Side-chain swaps in a nanobody designed against elongation factor P

The target is elongation factor P from Tieghemiomyces parasiticus, possibly a single domain of it: MASFFLTHFRRALAASPQPAPQTTPGLRLAQTLRTYRTASGSLRAGNVIEYASAPWVVVRRELGGTGRGVGLVKMELRNAVTGQKKVERCKSDTEFEVLHLKSRPHEFLYTVDSTLHLMNPASLEEIEISADMLSGGPDMAKLVQDGMTLQVQSLEDDVPLLVHLPKSATYTVANVTPKASRAKGANLCPAELDNGVKVTVPDFVHPGDQVVIDLETRKYIARA

The starting nanobody, numbered sequentially like the target, is: QVQLVESGGGLVQAGGSLRLSCAASGFTFSNAVMAWYRQAPGKEREWVAAIDLSDGDTRYADSVKGRFTISRDNAKNTVYLQMNSLKPEDTAVYYCNVWGRVPGRGLSFYWGQGTQVTVSA

This is the structural model for those sequences.
């Protein structure tokens, strides 16, 4: 009782917003989503759209077409609430409502199984998120490091929908498979990072070297 | 007007069970996505489970898989959260949430009031 009271008192003095919605019992105001319209050809991975009565994350968007005129778009979508996956094909000028989300930095603490434990550094509140909420899919959890700042995108600060890793991070190379042939153009070698993630690196990279990896593409950027 | 009313919270010993209910009105139940969230002291609100009412697809947070089951009764416009093998770490206020279309407003998003669940060691 006293511990709970003191915790709430300190939080109020820090002027942190209440994490729960501020609604009056028995009086339900409609919570209208803030959206903007855009053509499917302008969507990007990480956008969250209104689709099939739910928020859906654009996982990947590919442009195509067979000739002149309006192009075709293939979108891989993931329901932000249920995780269900779908593929949508439409003309590139087909419009969708894109949700406005707010992004807040959270500090990575640790992982238990497939659950990431994060802390909001402003409020000092902790949150547990599933690796399935990571942009790029649950395998992205292998790239998360101690001290990494993740961006948690939420609807109106109280419904997390998507979590992003930083654009790049530095990793230590554990193993490099020596190239067996002189392939023309690119001297890239299969490699394994000390976290078990497999990448390709230039042939001048050796075990023990630190490398900067683009986390969206998993491509080598530079030696650190 | 959309209404979500949670019930079924209470005090229970570790290892015990509770069933939460969320009675819903004011939207087309069969086309909604409903979810349970929880918030413990010192934590942000976090997702627990979800059900797509159009096809019955369900999903769970890893921390509750195998212990919690989300289900529905279409005749009563109600979603349930059966919570078994409860742990002190499950202590929180549990909130029902819906994404659904409301005539004249399009896709909309609503919270219930919350119901307290307390799991004693």
């Amino acid at each position: 009782m006293a511990s709970f009271f003191l915790t709430h008192f300190r939080r109020a003095l820090a002027a942190s917003p209440q994490p729960a919605p501020q609604t009056t019992p028995g009086l339900r105001l409609a919570q209208t989503l803030r959206t903007y319209r855009t053509a499917s050809g302008s969507l990007r991975a990480g956008n969250v759209i209104e689709y099939a009565s739910a928020p859906w994350v654009v996982v990947r968007r590919e442009l195509g077409g067979t000739g002149r005129g309006v192009g075709l778009v293939k979108m891989e979508l993931r329901n932000a609430v249920t995780g269900q996956k779908k593929v949508e094909r439409c003309k590139s000028d087909t419009e969708f409502e894109v949700l406005h989300l707010k992004s807040r930095p959270h500090e990575f603490l640790y992982t238990v199984d497939s659950t990431l434990h994060l802390m909001n550094p402003a409020s000092l509140e902790e949150i547990e998120i599933s690796a399935d909420m990571l942009s790029g899919g649950p395998d992205m959890a292998k790239l998360v490091q101690d001290g990494m700042t993740l961006q948690v995108q939420s609807l109106e600060d109280d419904v997390p929908l998507l979590v992003h890793l930083p654009k790049s991070a530095t990793y230590t190379v554990a193993n490099v498979t020596p190239k067996a042939s002189r392939a023309k153009g690119a001297n890239l070698c299969p490699a394994e990072l000390d976290n078990g993630v497999k990448v390709t690196v230039p042939d001048f990279v050796h075990p023990g070297d630190q490398v900067v990896i683009d986390l969206e593409t998993r491509k080598y950027i530079a030696r650190a | 007007q959309v209404q979500l009313v949670e019930s079924g919270g209470g005090l229970v010993q570790a290892g015990g069970s509770l069933r939460l209910s969320c009675a819903a009105s004011g939207f087309t139940f069969s086309n909604a996505v409903m979810a349970w969230y929880r918030q413990a002291p010192g934590k942000e609100r976090e997702w627990v489970a979800a059900i797509d009412l159009s096809d019955g697809d369900t999903r769970y947070a890893d921390s509750v898989k195998g212990r919690f089951t989300i289900s529905r009764d279409n005749a009563k416009n109600t979603v349930y959260l059966q919570m078994n093998s409860l742990k002190p770490e499950d202590t929180a206020v549990y909130y029902c949430n819906v994404w659904g279309r409301v005539p004249g407003r399009g896709l909309s998003f609503y919270w219930g009031q919350g119901t307290q669940v307390t799991v004693s060691a």

All structures here are predicted, and every judgement of binding is computed from their interfaces rather than measured.

The first variant makes two swaps in the binder's CDR3, S108N and Y110Q. Ser108 grazes target Gln31, while Tyr110 rests on target Leu29 and Ala30. Predicted affinity is essentially unchanged, and the starting design remains the current lead. In a shifted pose, both new amides touch the target only lightly, suggesting that the ring at 110 is not essential.

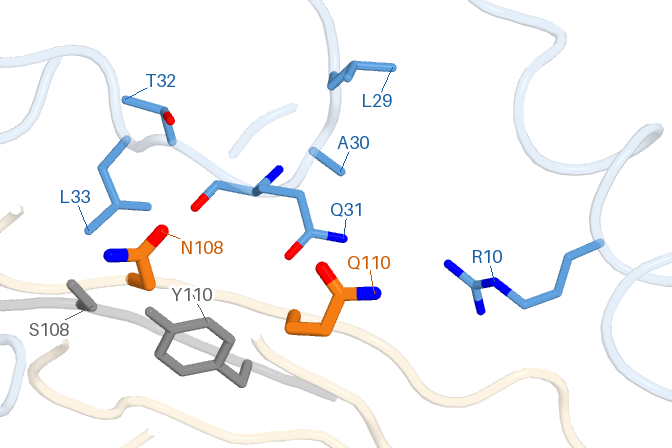
S108N and Y110Q beside target Leu29 to Leu33, with old side chains in gray, new ones in orange and target residues in blue. The close-ups each come from a single predicted structure, whose polar contacts are dashed; the text follows the consensus of the predictions, so the two can differ.

The next variant pairs R101S with L107Y in CDR3. Arg101 brushes target Glu50 and Ser53, and Leu107 lies against target Leu33, Glu50, Ser53 and Ala54. The pair ranks worse and yields no reliable pose. Tyrosine may fit the leucine's site poorly, or the positive charge near Glu50 may be missed.

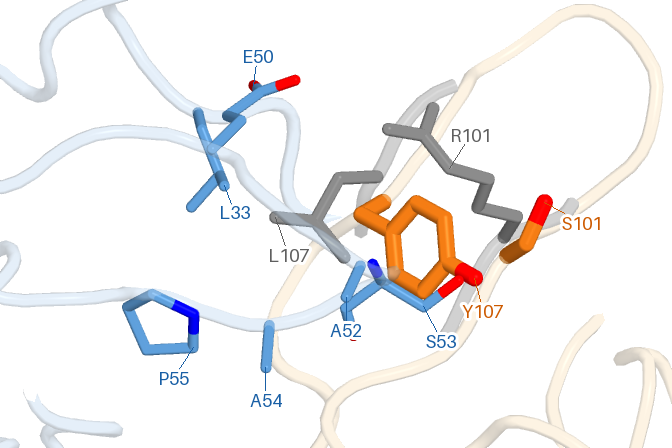
R101S and L107Y laid onto the earlier pose, near target Leu33, Glu50, Ser53 and Ala54.

R101F and F109S replace the same arginine and a phenylalanine that contacts target Gln31, Leu33, Leu155 and Val159. The modelled interaction gets weaker, with no dependable placement of the binder. Serine plausibly gives up hydrophobic contact without supplying a substitute, although the loss of Arg101 could also be responsible.

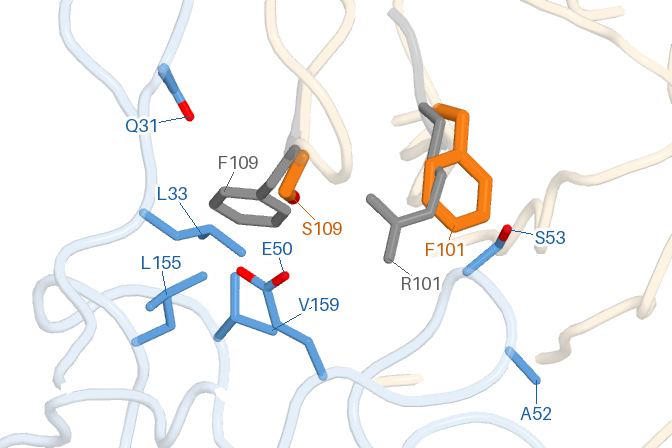
R101F and F109S laid onto the earlier pose, near target Leu33, Glu50, Leu155 and Val159.

F109D and Y110N exchange both neighbouring CDR3 rings, one on the target's Leu33 patch and the other on its Leu29 and Ala30. They are expected to reduce affinity, and again no clear pose emerges. A carboxylate may be costly beside those nonpolar groups and the target's nearby Glu156 and Asp158.

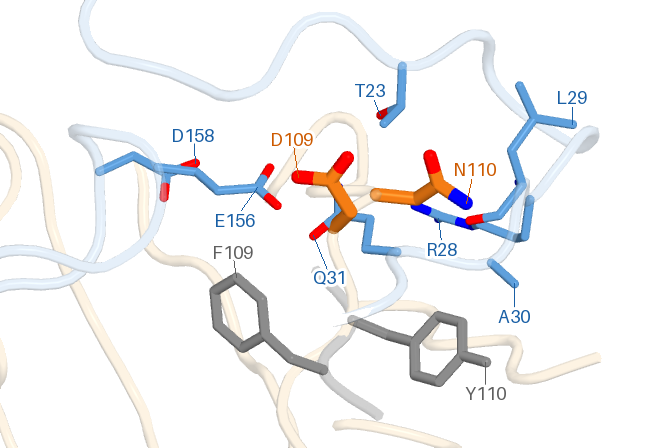
F109D and Y110N laid onto the earlier pose, near target Leu29, Ala30, Glu156 and Asp158.

Another variant combines D52Y in CDR2 with W99Y, L107Y and S108G in CDR3. Asp52 and Ser108 make only glancing contact, Leu107 sits by target Ala54, and Trp99 covers target Leu33, Pro55, Val81, Leu99, Leu155 and Leu161. The variant ranks about level and is not kept. It docks differently: Tyr52 hydrogen-bonds to the backbone of target Thr32 and Arg34, Tyr99 meets target Leu155 and Val159, and Tyr107 moves to target Met133, Val159 and Pro160. It therefore says little about how these residues suit the original sites.

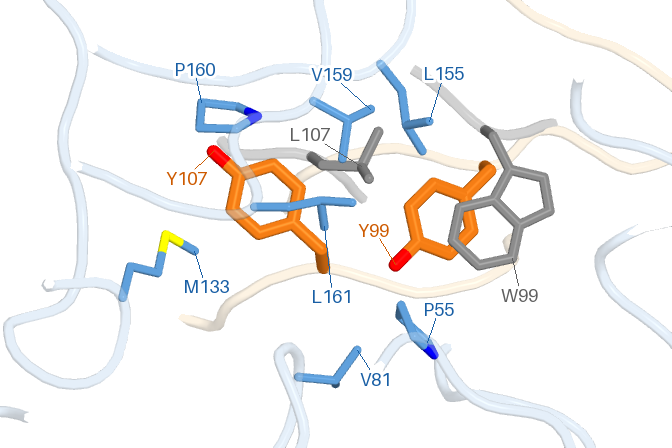
W99Y and L107Y, with the old binder laid onto the new pose, near target Met133, Leu155, Val159 and Pro160.

W99F alone shrinks the ring on that broad hydrophobic patch. Predicted affinity is higher, and this variant becomes the current lead. Phe99 keeps target Leu33, Pro55, Leu99 and Leu155 and adds Ser53 and Ala54. As the pose shifts, binder Arg101 forms a salt bridge with target Glu97, and binder Leu107 and Phe109 make backbone hydrogen bonds with target Leu33 and Gln31, respectively, though some framework contacts lapse. The smaller ring probably lets CDR3 settle against the target's strand.

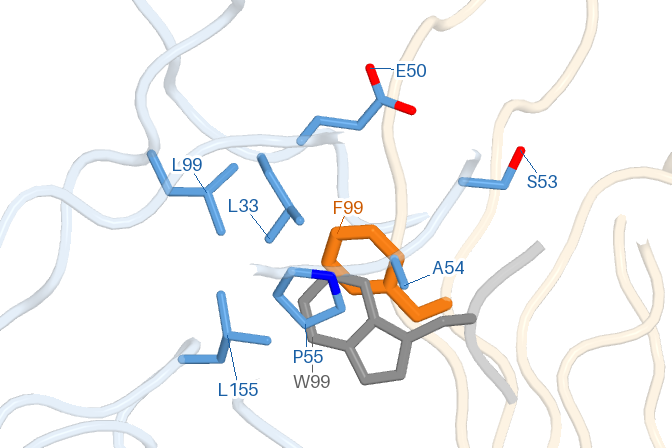
W99F among target Leu33, Ser53, Ala54, Pro55, Leu99 and Leu155.

A32K in CDR1 is then tested with F99R, S108P and Y110R. Ala32 just reaches target Ser53, Phe99 occupies the hydrophobic patch, Ser108 skims target Gln31 to Leu33, and Tyr110 lies on target Leu29 and Ala30. The combination ranks far worse and has no trustworthy pose. Burying a charge at 99 is a likely cost, and proline could distort the paired backbone, but the swaps cannot be separated.

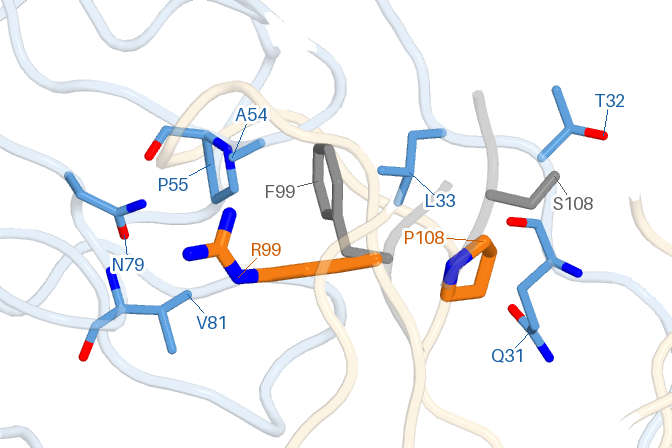
F99R and S108P laid onto the earlier pose, near target Gln31, Leu33, Pro55 and Val81.

D55N changes a CDR2 residue with no stable target contact, while Y110R again replaces the ring on target Leu29 and Ala30. Together they are expected to enhance affinity, and both are carried forward. Asn55 hydrogen-bonds to target Gln84 and Arg110 to target Gln31. Binder Ser108 gains a bond to the Gln31 backbone as Phe109 loses its own. The added polar contacts may explain the gain, though neither swap is isolated.

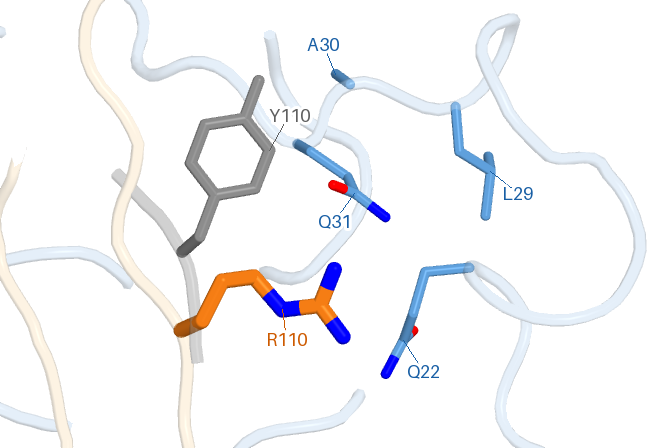
Y110R beside target Gln22, Leu29, Ala30 and Gln31.

N55G and F99E remove the amide bonded to target Gln84 and the ring bordered by target Leu33, Pro55 and Leu155. The modelled interaction gets much weaker, and the binder finds no convincing pose. Both charged replacements at 99 accompany large losses, consistent with a site that favors a neutral ring, though Gly55 may contribute.

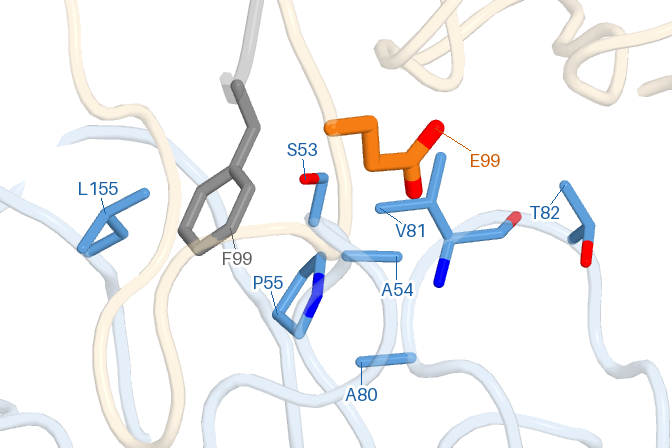
F99E laid onto the earlier pose, near target Ala54, Pro55, Val81 and Leu155.

The following variant carries N55E, G100V, F109L and R110Y. Asn55 and Arg110 bond to target Gln84 and Gln31, Gly100 has no lasting contact, and Phe109 leans on target Leu33, Leu155 and Val159. It ranks better and takes over as the current lead. Glu55 forms a salt bridge with target Lys86, Leu109 touches target Val159 and restores the backbone bond to Gln31, and Tyr110 returns to target Ala30. Val100 stays off the target, so contacts reveal no role for it. The new charge pair and recovered backbone pairing may both help.

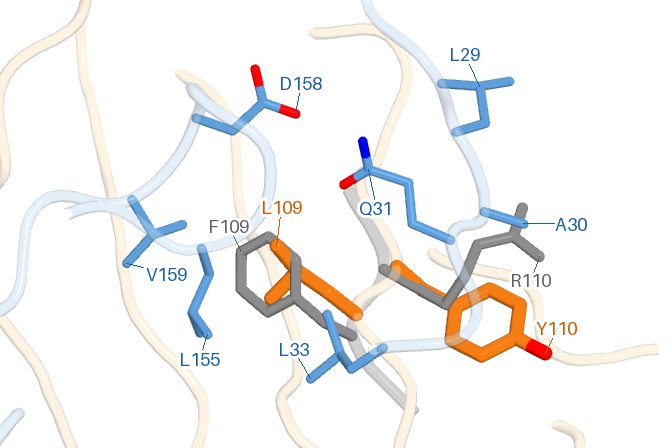
F109L and R110Y near target Ala30, Gln31, Leu33, Leu155 and Val159.

D52N and L109N alter an aspartate now hydrogen-bonded to target Asn79 and the leucine on target Val159. Predicted affinity is much lower. Asn52 turns to target Gln84, while Asn109 keeps the backbone bond but leaves Val159, and binder Glu55 loses its salt bridge. Surrendering a hydrophobic contact with no new partner for the amide may be part of the cost.

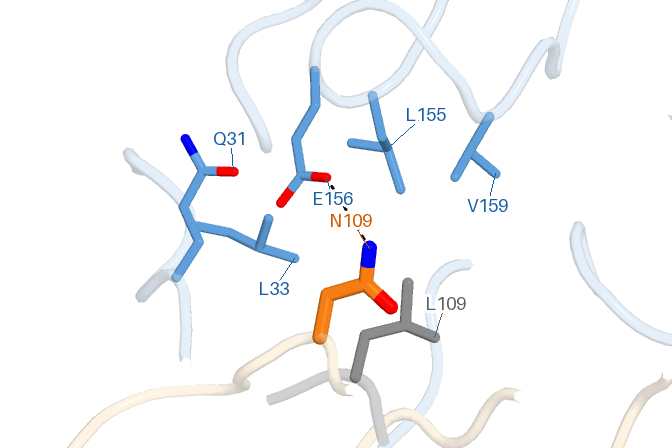
L109N near target Gln31, Leu33, Leu155, Glu156 and Val159.

L109N is next paired with S108T, replacing the same leucine and a serine in light contact with target Gln31 to Leu33. The modelled interaction gets stronger, and both swaps enter the current lead. Thr108 sits against target Gln31 and Thr32 and hydrogen-bonds to Thr32. Asn109 now bonds to target Asp157, whose backbone also engages binder Arg45. The bonds from binder Asp52 and Glu55 disappear, so neither seems indispensable. Asparagine at 109 thus depends on context: threonine may position it to find a partner, or D52N may have caused the preceding loss.

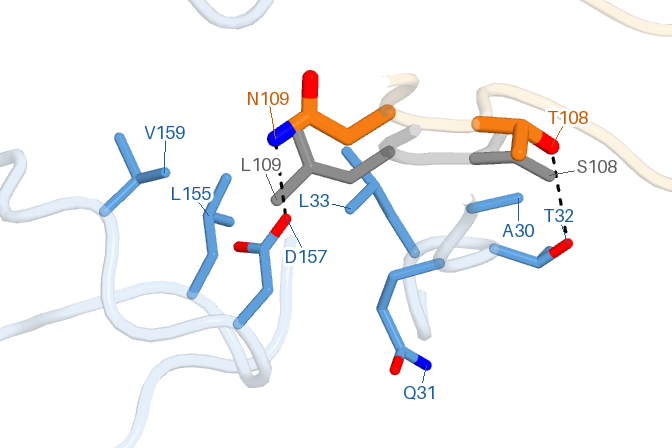
S108T and L109N near target Gln31, Thr32, Leu33 and Asp157.

R101K, L107T, T108S and Y110F make four swaps in CDR3. Arg101 forms a salt bridge with target Glu50, Leu107 covers target Leu33, Glu50, Ser53 and Ala54, Thr108 bonds to target Thr32, and Tyr110 touches target Ala30. This variant ranks far worse. Lys101 pairs with target Glu97 but approaches the like charge of target Arg37. Thr107 bonds to Glu97, losing the leucine's packing and its backbone bond to Leu33, while Ser108 hardly reaches the target and Phe110 stays on Ala30. The loosened hold at 107 and 108 is a plausible cause.

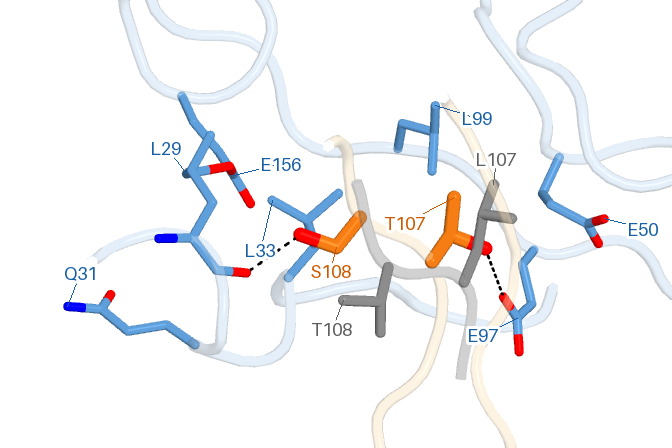
L107T and T108S near target Gln31, Leu33, Glu50 and Glu97.

R101P and L107Y replace the arginine paired with target Glu50 and the leucine anchored at target Leu33. They are expected to reduce affinity sharply, and no credible pose results. Proline cannot keep the salt bridge and may bend the loop, while tyrosine may be too bulky for the leucine's site in this pose.

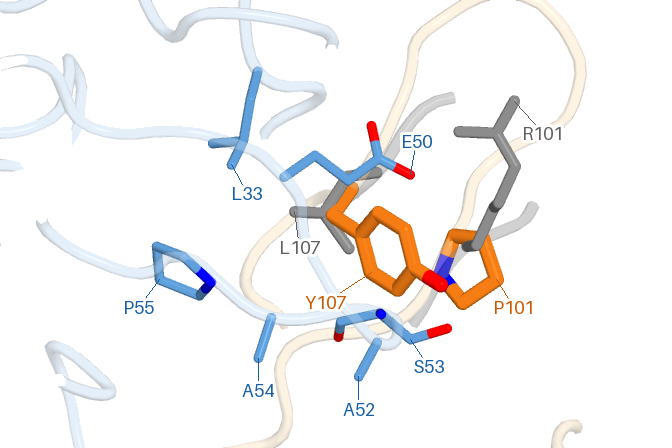
R101P and L107Y laid onto the earlier pose, near target Leu33, Glu50, Ser53 and Ala54.

The best design overall is the lead formed by S108T and L109N. It differs from the start by D55E, W99F, G100V, S108T and F109N, ranks far better, and has a confidently predicted interface. Its sequence is: QVQLVESGGGLVQAGGSLRLSCAASGFTFSNAVMAWYRQAPGKEREWVAAIDLSEGDTRYADSVKGRFTISRDNAKNTVYLQMNSLKPEDTAVYYCNVFVRVPGRGLTNYWGQGTQVTVSA

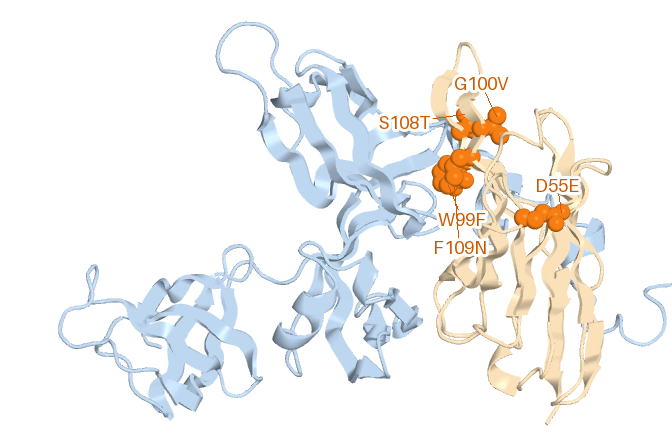
The final complex, with the target in pale blue, the binder in pale orange and side chains that differ from the start as orange spheres.

For this target, the predictions favor a CDR3 that pairs its backbone with the target stretch from Gln31 to Leu33 and covers the adjoining hydrophobic patch. The clearest preference is phenylalanine over tryptophan at binder position 99, against target Leu33, Pro55, Val81 and Leu155. Leucine at 107 and arginine at 101, near target Glu50, persist in every lead, although neither is tested alone. Threonine at 108 with asparagine at 109 supplies hydrogen bonds to target Thr32 and Asp157, while leucine at 109 offers a nonpolar alternative on Val159. Position 110 accommodates tyrosine or arginine, and the roles of Glu55 and Val100 remain uncertain. The unedited framework adds contacts from binder Gly42 to Glu46 along target Glu126 to Glu128, and from Trp111 to target Leu29 and Val159. On the evidence of combined swaps, the predictions disfavor a charge at 99, serine or aspartate at 109, proline at 101 or 108, and replacing Arg101 and Leu107 together.